User: The target is dynein light chain from Spirotrichea: MSSSDEEVKEIPLPKNRIRFSDMPKHFQDKAIRLIESASQKHKLDKDLATDIKLTLDKDPILADECGGWHVIVGKSFASAITYQTKAVLFFDLLEGTNKTFLIFKTQ

The starting nanobody, numbered sequentially along its chain, is: QVQLQESGGGLVQAGGSLRLSCVASGRISSNNLMVWFRQAPGKERKFVAAITREYITYAESVKGRFTISRDNAKNTVHLQMNSLKPEDTAVYYCHSEDLSILEHYWGKGTQVTVSS

Structure prediction before any mutation:
Amino acid sequence: MSSSDEEVKEIPLPKNRIRFSDMPKHFQDKAIRLIESASQKHKLDKDLATDIKLTLDKDPILADECGGWHVIVGKSFASAITYQTKAVLFFDLLEGTNKTFLIFKTQ
Amino acid sequence: QVQLQESGGGLVQAGGSLRLSCVASGRISSNNLMVWFRQAPGKERKFVAAITREYITYAESVKGRFTISRDNAKNTVHLQMNSLKPEDTAVYYCHSEDLSILEHYWGKGTQVTVSS
């Protein structure tokens, strides 16, 4: 039986579809929320990718000492990349213009 | 509302060990990320280690020397710091992050000083 305690009001994750991710759940969700927020501010994919990269590289938990995030945004693209383990997220944001995002770190 | 209180800091010689504790009061979701940060004098606050229910990660500079752990029964997170170096001297802060409600909490910090 569920608890009688009042649940804290949760804020739903933006609608998304994971294509591939090896990120731990908390970090994956944080990135998705940051990407959705950036998507509301920019119409051009170049500006969106730049904002996402800067935001990820400044986040005290997602960044490391050197930064190192790379960001690709688009509707249709292919990639072949080598990346740092536990630091790749490839997903569709299923809100607004339905763009695809690939973020990853390199050594 | 969550309040975080760190303890266990102090003065230790290089090569020594310390164990920090962070006790949370108030409600903490089991989905919270619990994080240790540190801030050396005149520098920005830097990530040290994080723990969730299913994942632990470390800054490269502390891997193999520091161990983060969680005691859910006592609402406590620990940082075992071994093989301490003078470069580890900093105020260590406990941080809690709950993305499901977009809330962040910080402790007041505990000083760690490593002498050569």

Expert: Every structure and effect here comes from prediction, with no binding measured.

User: Say whether T57V, S100R and I101W together raise binding.

Expert: They don't; predicted binding falls sharply. In the parent, CDR2's T57 rests on target F27, while CDR3's S100 and I101 lie along the target's V8 to I11 loop. The mutant cannot be placed reliably, so no single substitution can be blamed.

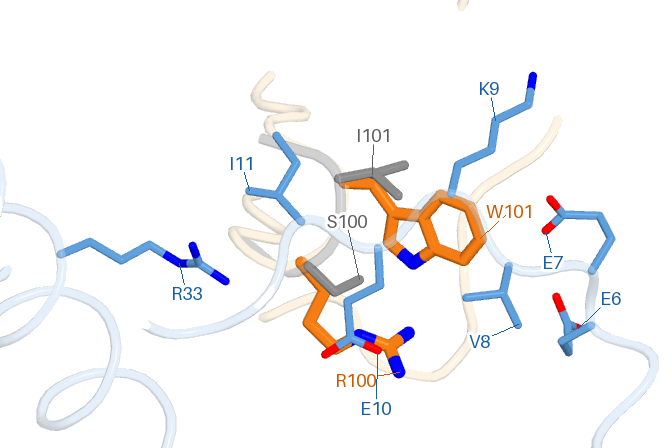
I101W and S100R near target V8 to I11 and R33, with old side chains gray, new ones orange and target residues blue. Dashes in these pictures mark polar contacts in a single prediction; the discussion ignores those that don't recur across predictions.

User: Are T57M and S100D a favourable pair?

Expert: No, strongly unfavourable in the prediction. Binder T57 touches target F27, and S100 shares a backbone hydrogen bond with target I11. Aspartate could be repelled by the target's nearby E10, but without a dependable pose that is a guess.

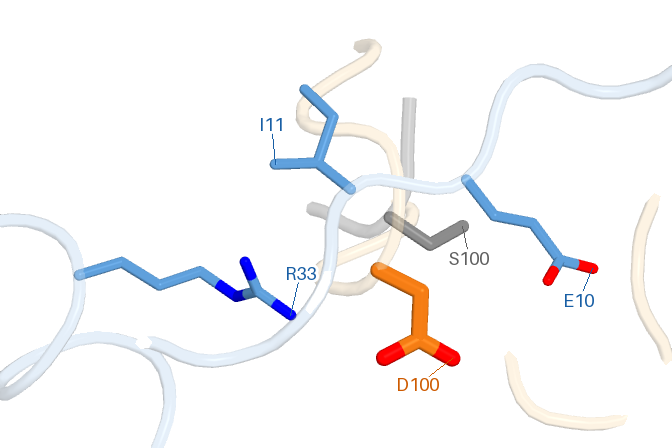
S100D beside target E10, I11 and R33.

User: Tell me plainly whether L33R, T57I and H95N help or harm.

Expert: They are predicted to harm binding badly. CDR1's L33 nestles among target H26, F27 and I61, T57 also meets F27, and CDR3's H95 grazes I61. Arginine seems ill suited to that largely nonpolar patch, though the mutant's placement is too uncertain to tell.

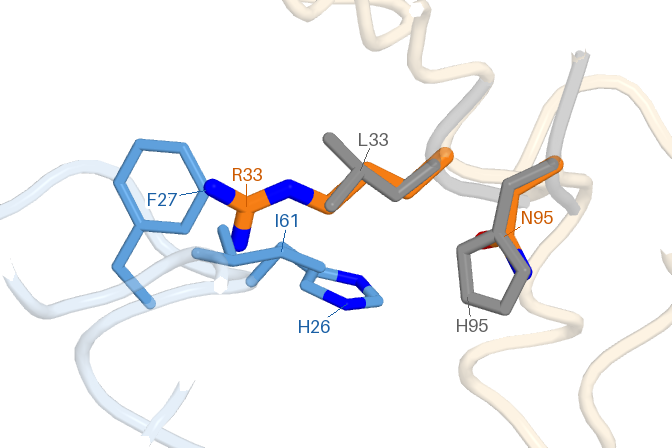
L33R and H95N laid onto the parent's pose, near target H26, F27 and I61.

User: Do L33I and Y55W raise binding?

Expert: No, modelled binding drops steeply. Isoleucine branches closer to the backbone than L33, and tryptophan is bulkier than CDR2's Y55, which lies against target P24 and F27. No trustworthy pose emerges, so keeping these residues hydrophobic appears insufficient.

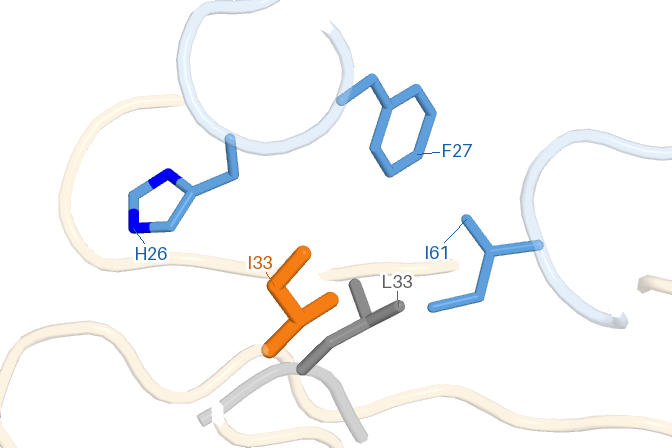
L33I beside target H26, F27 and I61.

User: Would N31Q with L33N be favourable?

Expert: No, the prediction is very unfavourable. CDR1's N31 only brushes target H26, whereas L33 touches H26, F27 and I61. Making L33 polar is the likelier culprit, but the substitutions come together and the complex is poorly defined.

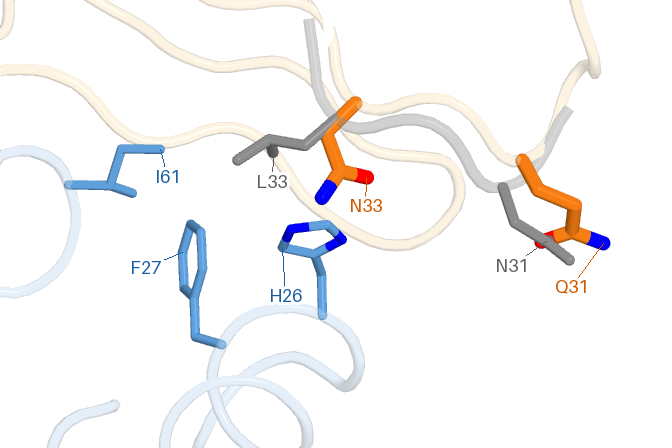
L33N and N31Q laid onto the parent's pose, near target H26, F27 and I61.

User: Do V35Y, E97H and I101F help or harm?

Expert: They harm predicted binding severely. CDR3's E97 forms a salt bridge with target K30 and a hydrogen bond with H26, and histidine removes its negative charge. Larger rings also replace V35, near target I61, and I101, against V8 and E10. No reliable arrangement shows which matters most.

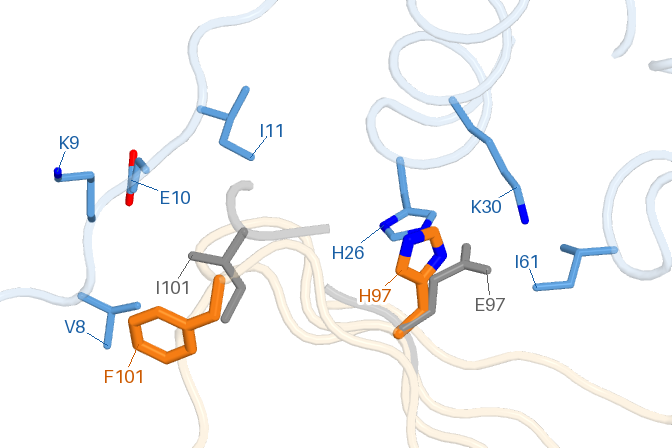
E97H and I101F laid onto the parent's pose, near target V8 to I11, H26, K30 and I61.

User: Say whether Y55E alone raises binding.

Expert: It doesn't; it lowers predicted binding. Y55 lies on target P24 and F27, whereas glutamate keeps P24 and hydrogen-bonds to the backbone of K25 and H26. The binder shifts, and its L33 loses target F27 and I61 while E97 loses its bond to H26. Those losses may outweigh the new bonds.

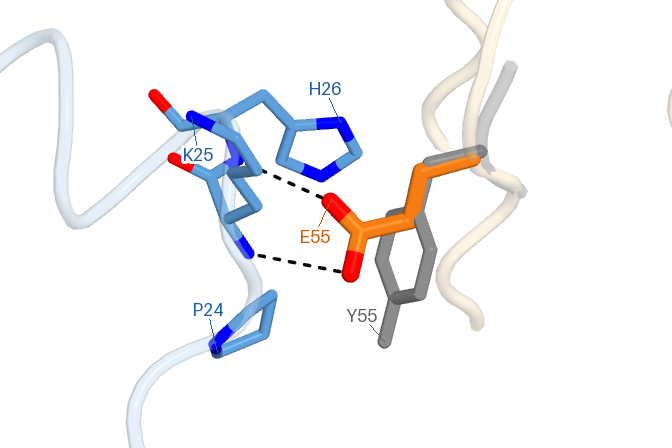
Y55E near target P24, K25 and H26, with the parent laid onto the new pose.

User: Is E97D a favourable change?

Expert: No, it is computed to be highly unfavourable. Aspartate keeps the charge but is one carbon shorter, so in this parent it may fail to reach target H26 and K30 as E97 does. The mutant's position is too uncertain to confirm that.

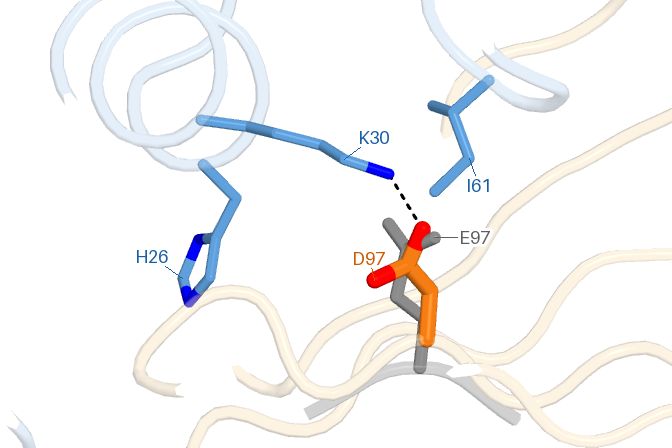
E97D beside target H26, K30 and I61.

User: Tell me whether Y55I and E97L help or harm.

Expert: They do considerable harm in the model. Isoleucine removes the ring lying on target P24 and F27, and leucine cannot form a salt bridge with target K30. With no credible pose, their effects cannot be separated.

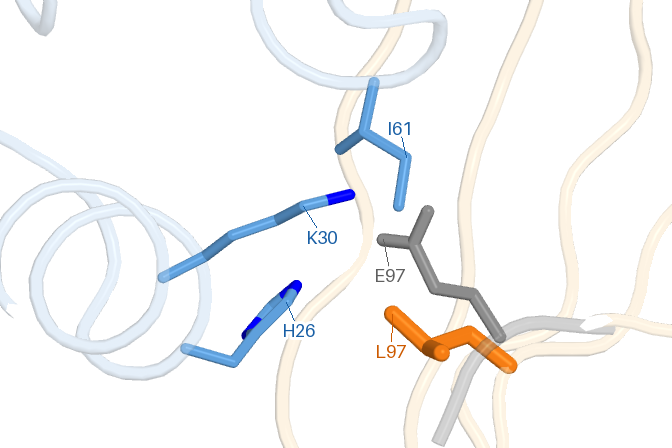
E97L beside target H26, K30 and I61.

User: Does T52S raise binding?

Expert: It does in the prediction, and this mutant becomes the parent. CDR2's T52 only skims target H26, and serine makes no lasting contact. Elsewhere, binder V35 and E97 gain target I61 and F47 gains D64, while L99 loses H26 and D29. Dropping a methyl group may let the binder settle differently, but the local contacts don't explain the gain.

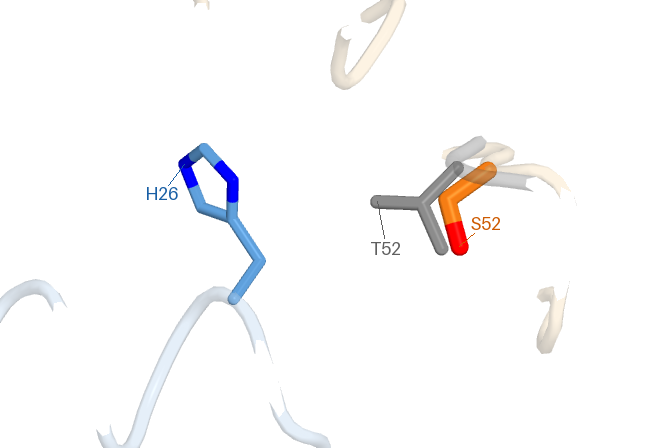
T52S beside target H26.

User: On that parent, is S100D favourable?

Expert: No, it is predicted to be unfavourable. Aspartate keeps serine's backbone hydrogen bond to target I11, but now sits against the negatively charged E10. Repulsion may be the cost in this pose, even though binder L99 regains target H26 and D29.

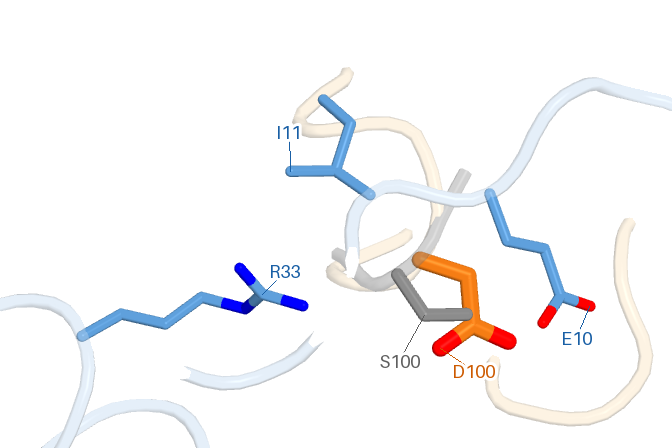
S100D beside target E10, I11 and R33.

User: Do Y55N and E97H help or harm?

Expert: They harm modelled binding greatly. Binder Y55 loses the ring that meets target P24 and F27, and position 97 again loses the charge that pairs with target K30. The mutant has no well-defined placement, so either could be responsible.

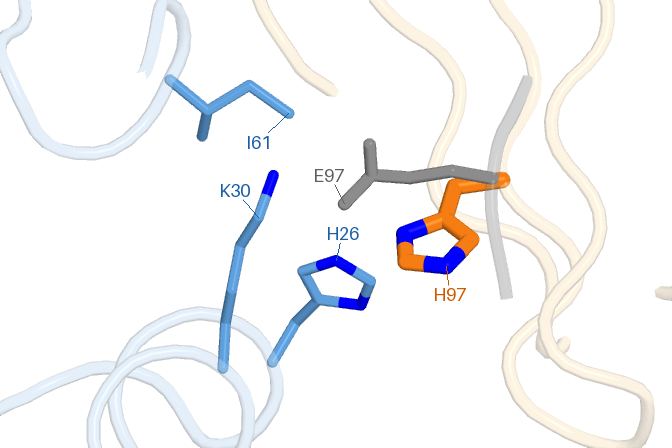
E97H laid onto the parent's pose, near target H26, K30 and I61.

User: Say whether Y55E with S100N raises binding.

Expert: It does, by prediction, and both carry forward. E55 again trades target F27 for backbone hydrogen bonds to K25 and H26, at the start of a helix, where exposed amide groups typically welcome a carboxylate. N100 bonds to the target's K9 backbone as well as I11. The pose shifts, bringing binder S52 into a hydrogen bond with target H26 and A50 onto F27. Since Y55E alone hurts the starting design, its value probably depends on S52, N100 or both.

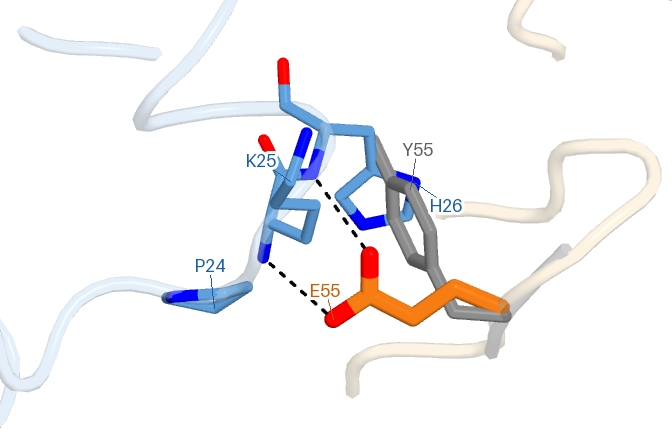
Y55E near target P24, K25 and H26, with the parent laid onto the new pose.

User: Are E97D, N100D and H104G favourable together?

Expert: Yes, favourable in the model, and this is the new parent. D97 keeps the salt bridge to target K30 and adds contact with K30 and I61, though it remains near the like-charged D59. D100 keeps the bond to target I11 but loses that to K9, and position 104 has no consistent contact either way. Binder N31, E44 and L102 gain target E10, E65 and R33, respectively. Both aspartates hurt earlier parents, so the shifted pose may accommodate them, but no substitution can take sole credit.

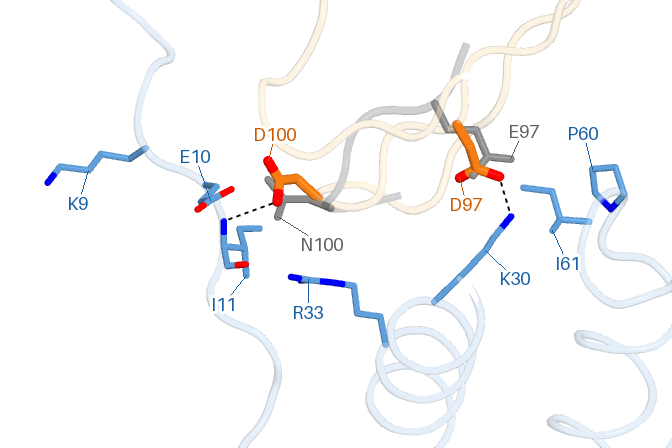
N100D and E97D near target K9 to I11, K30, R33, P60 and I61.

User: Tell me plainly whether N31T, D100T and L102Y help or harm.

Expert: They harm predicted binding. T31 lets go of target E10, and T100 loses the hydrogen bond to I11, scarcely reaching that loop. CDR3's L102 lies on the target's helical R33 and L34; tyrosine keeps L34 and bonds to S37 but gives up R33. One new bond apparently cannot repay these losses.

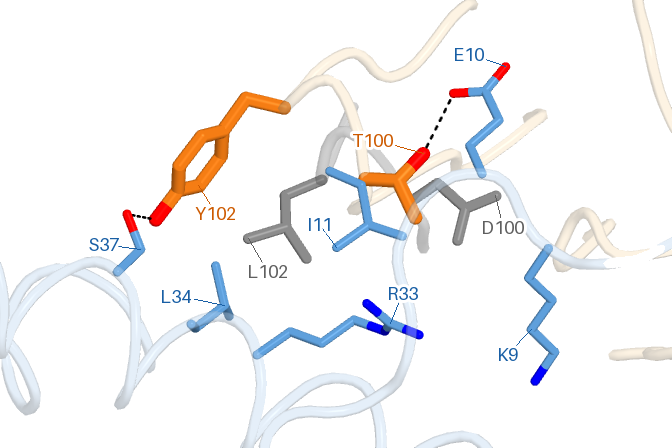
D100T and L102Y near target K9 to I11, R33, L34 and S37.

User: Do S52D, E55F and D100T raise binding?

Expert: No, computed binding falls a long way. D52 keeps the hydrogen bond to target H26, but F55 cannot make glutamate's backbone bonds and touches only K25. T100 loses the bond to target I11, and binder L33 and A50 come off F27. Losing anchors in both CDR2 and CDR3 plausibly explains the drop.

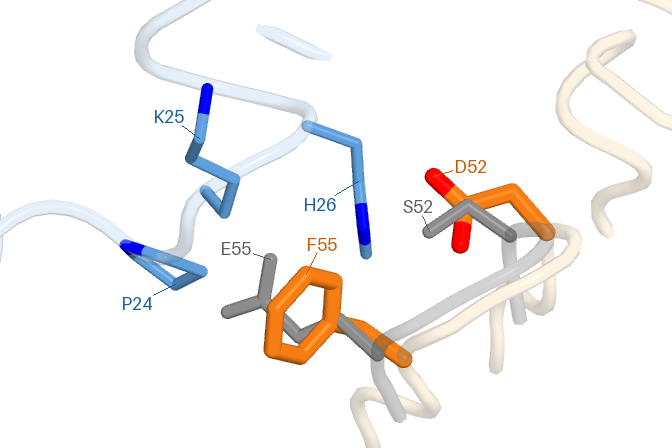
E55F and S52D near target P24, K25 and H26.

User: Would L33V, L99V and L102N be favourable?

Expert: No, they are predicted to be very unfavourable. V33 keeps target H26 but loses F27 and I61. In CDR3, V99 leaves target K30, and N102 leaves R33 and hardly reaches L34. The leucines' length and nonpolar surface seem to matter, though their individual shares are unknown.

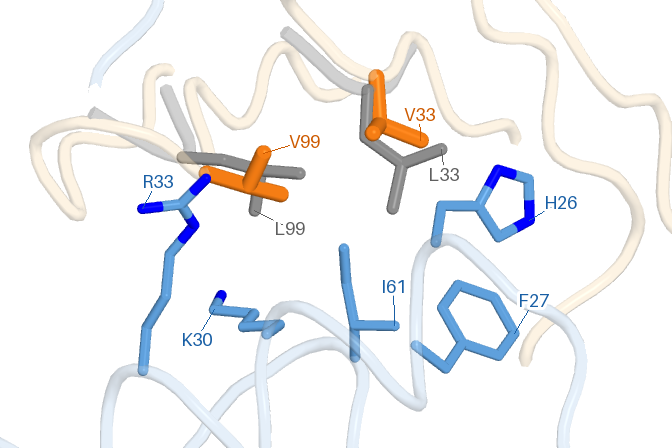
L33V and L99V near target H26, F27, K30, R33 and I61.

User: Does D97G help or harm?

Expert: It harms predicted binding heavily. Glycine gives up the salt bridge to target K30 and the contact with I61, and binder L33 also slips off target F27 and I61. This lone substitution suggests that the acid helps hold the surrounding interface together, despite the target's nearby D59.

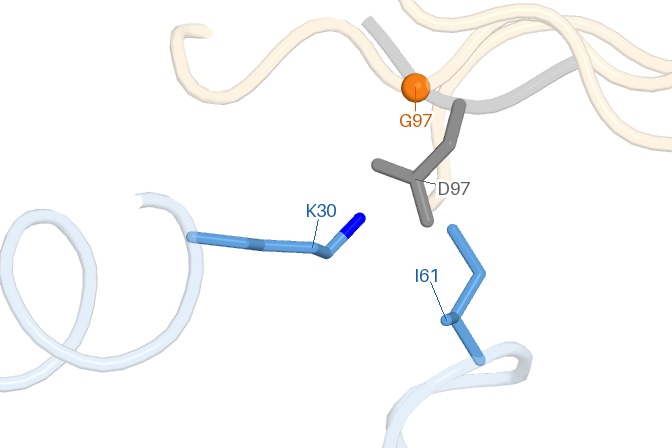
D97G beside target K30 and I61.

User: Which design is best overall, and what does this target want?

Expert: The best carries T52S, Y55E, E97D, S100D and H104G. It is predicted to bind far better than the start, with a confidently modelled interface.

Its sequence is: QVQLQESGGGLVQAGGSLRLSCVASGRISSNNLMVWFRQAPGKERKFVAAISREEITYAESVKGRFTISRDNAKNTVHLQMNSLKPEDTAVYYCHSDDLDILEGYWGKGTQVTVSS

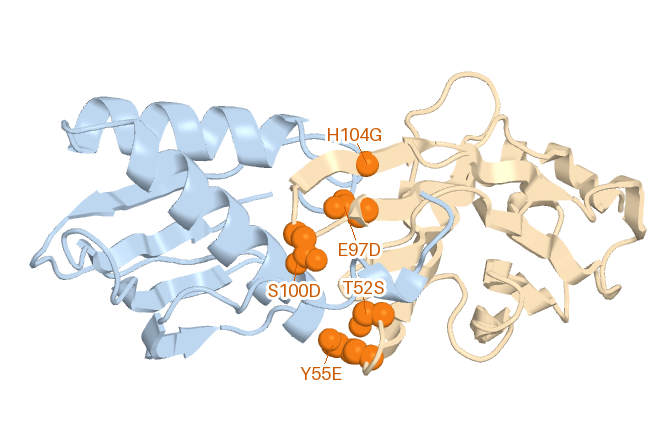
The final complex, with the target pale blue, the binder pale orange and side chains that differ from the start as orange spheres.

The predictions favor nonpolar cover over target F27, P60 and I61, supplied by binder L33, V35, F37, F47, A50 and W106. Leucine suits position 33, as every mutant replacing it fares much worse, albeit alongside other substitutions. Binder L99 and L102 add contact along the target helix at K30, R33 and L34.

Around that core, the predictions favor an acid at binder 97 for target K30, a small serine at 52 beside H26, and a side chain at 100 that preserves the hydrogen bond to I11. In the final pose, E55 bonds to the target's K25 and H26 backbone, while binder R53 and K46 pair with target E10 and E65.

The changes to avoid are removing the charge at 97, shortening the leucines or making them polar, and probably threonine at 100. Y55E, E97D and S100D each lower predicted binding when made alone in earlier parents, yet all appear in the best design, so each needs judging together with the rest of the binder and its pose.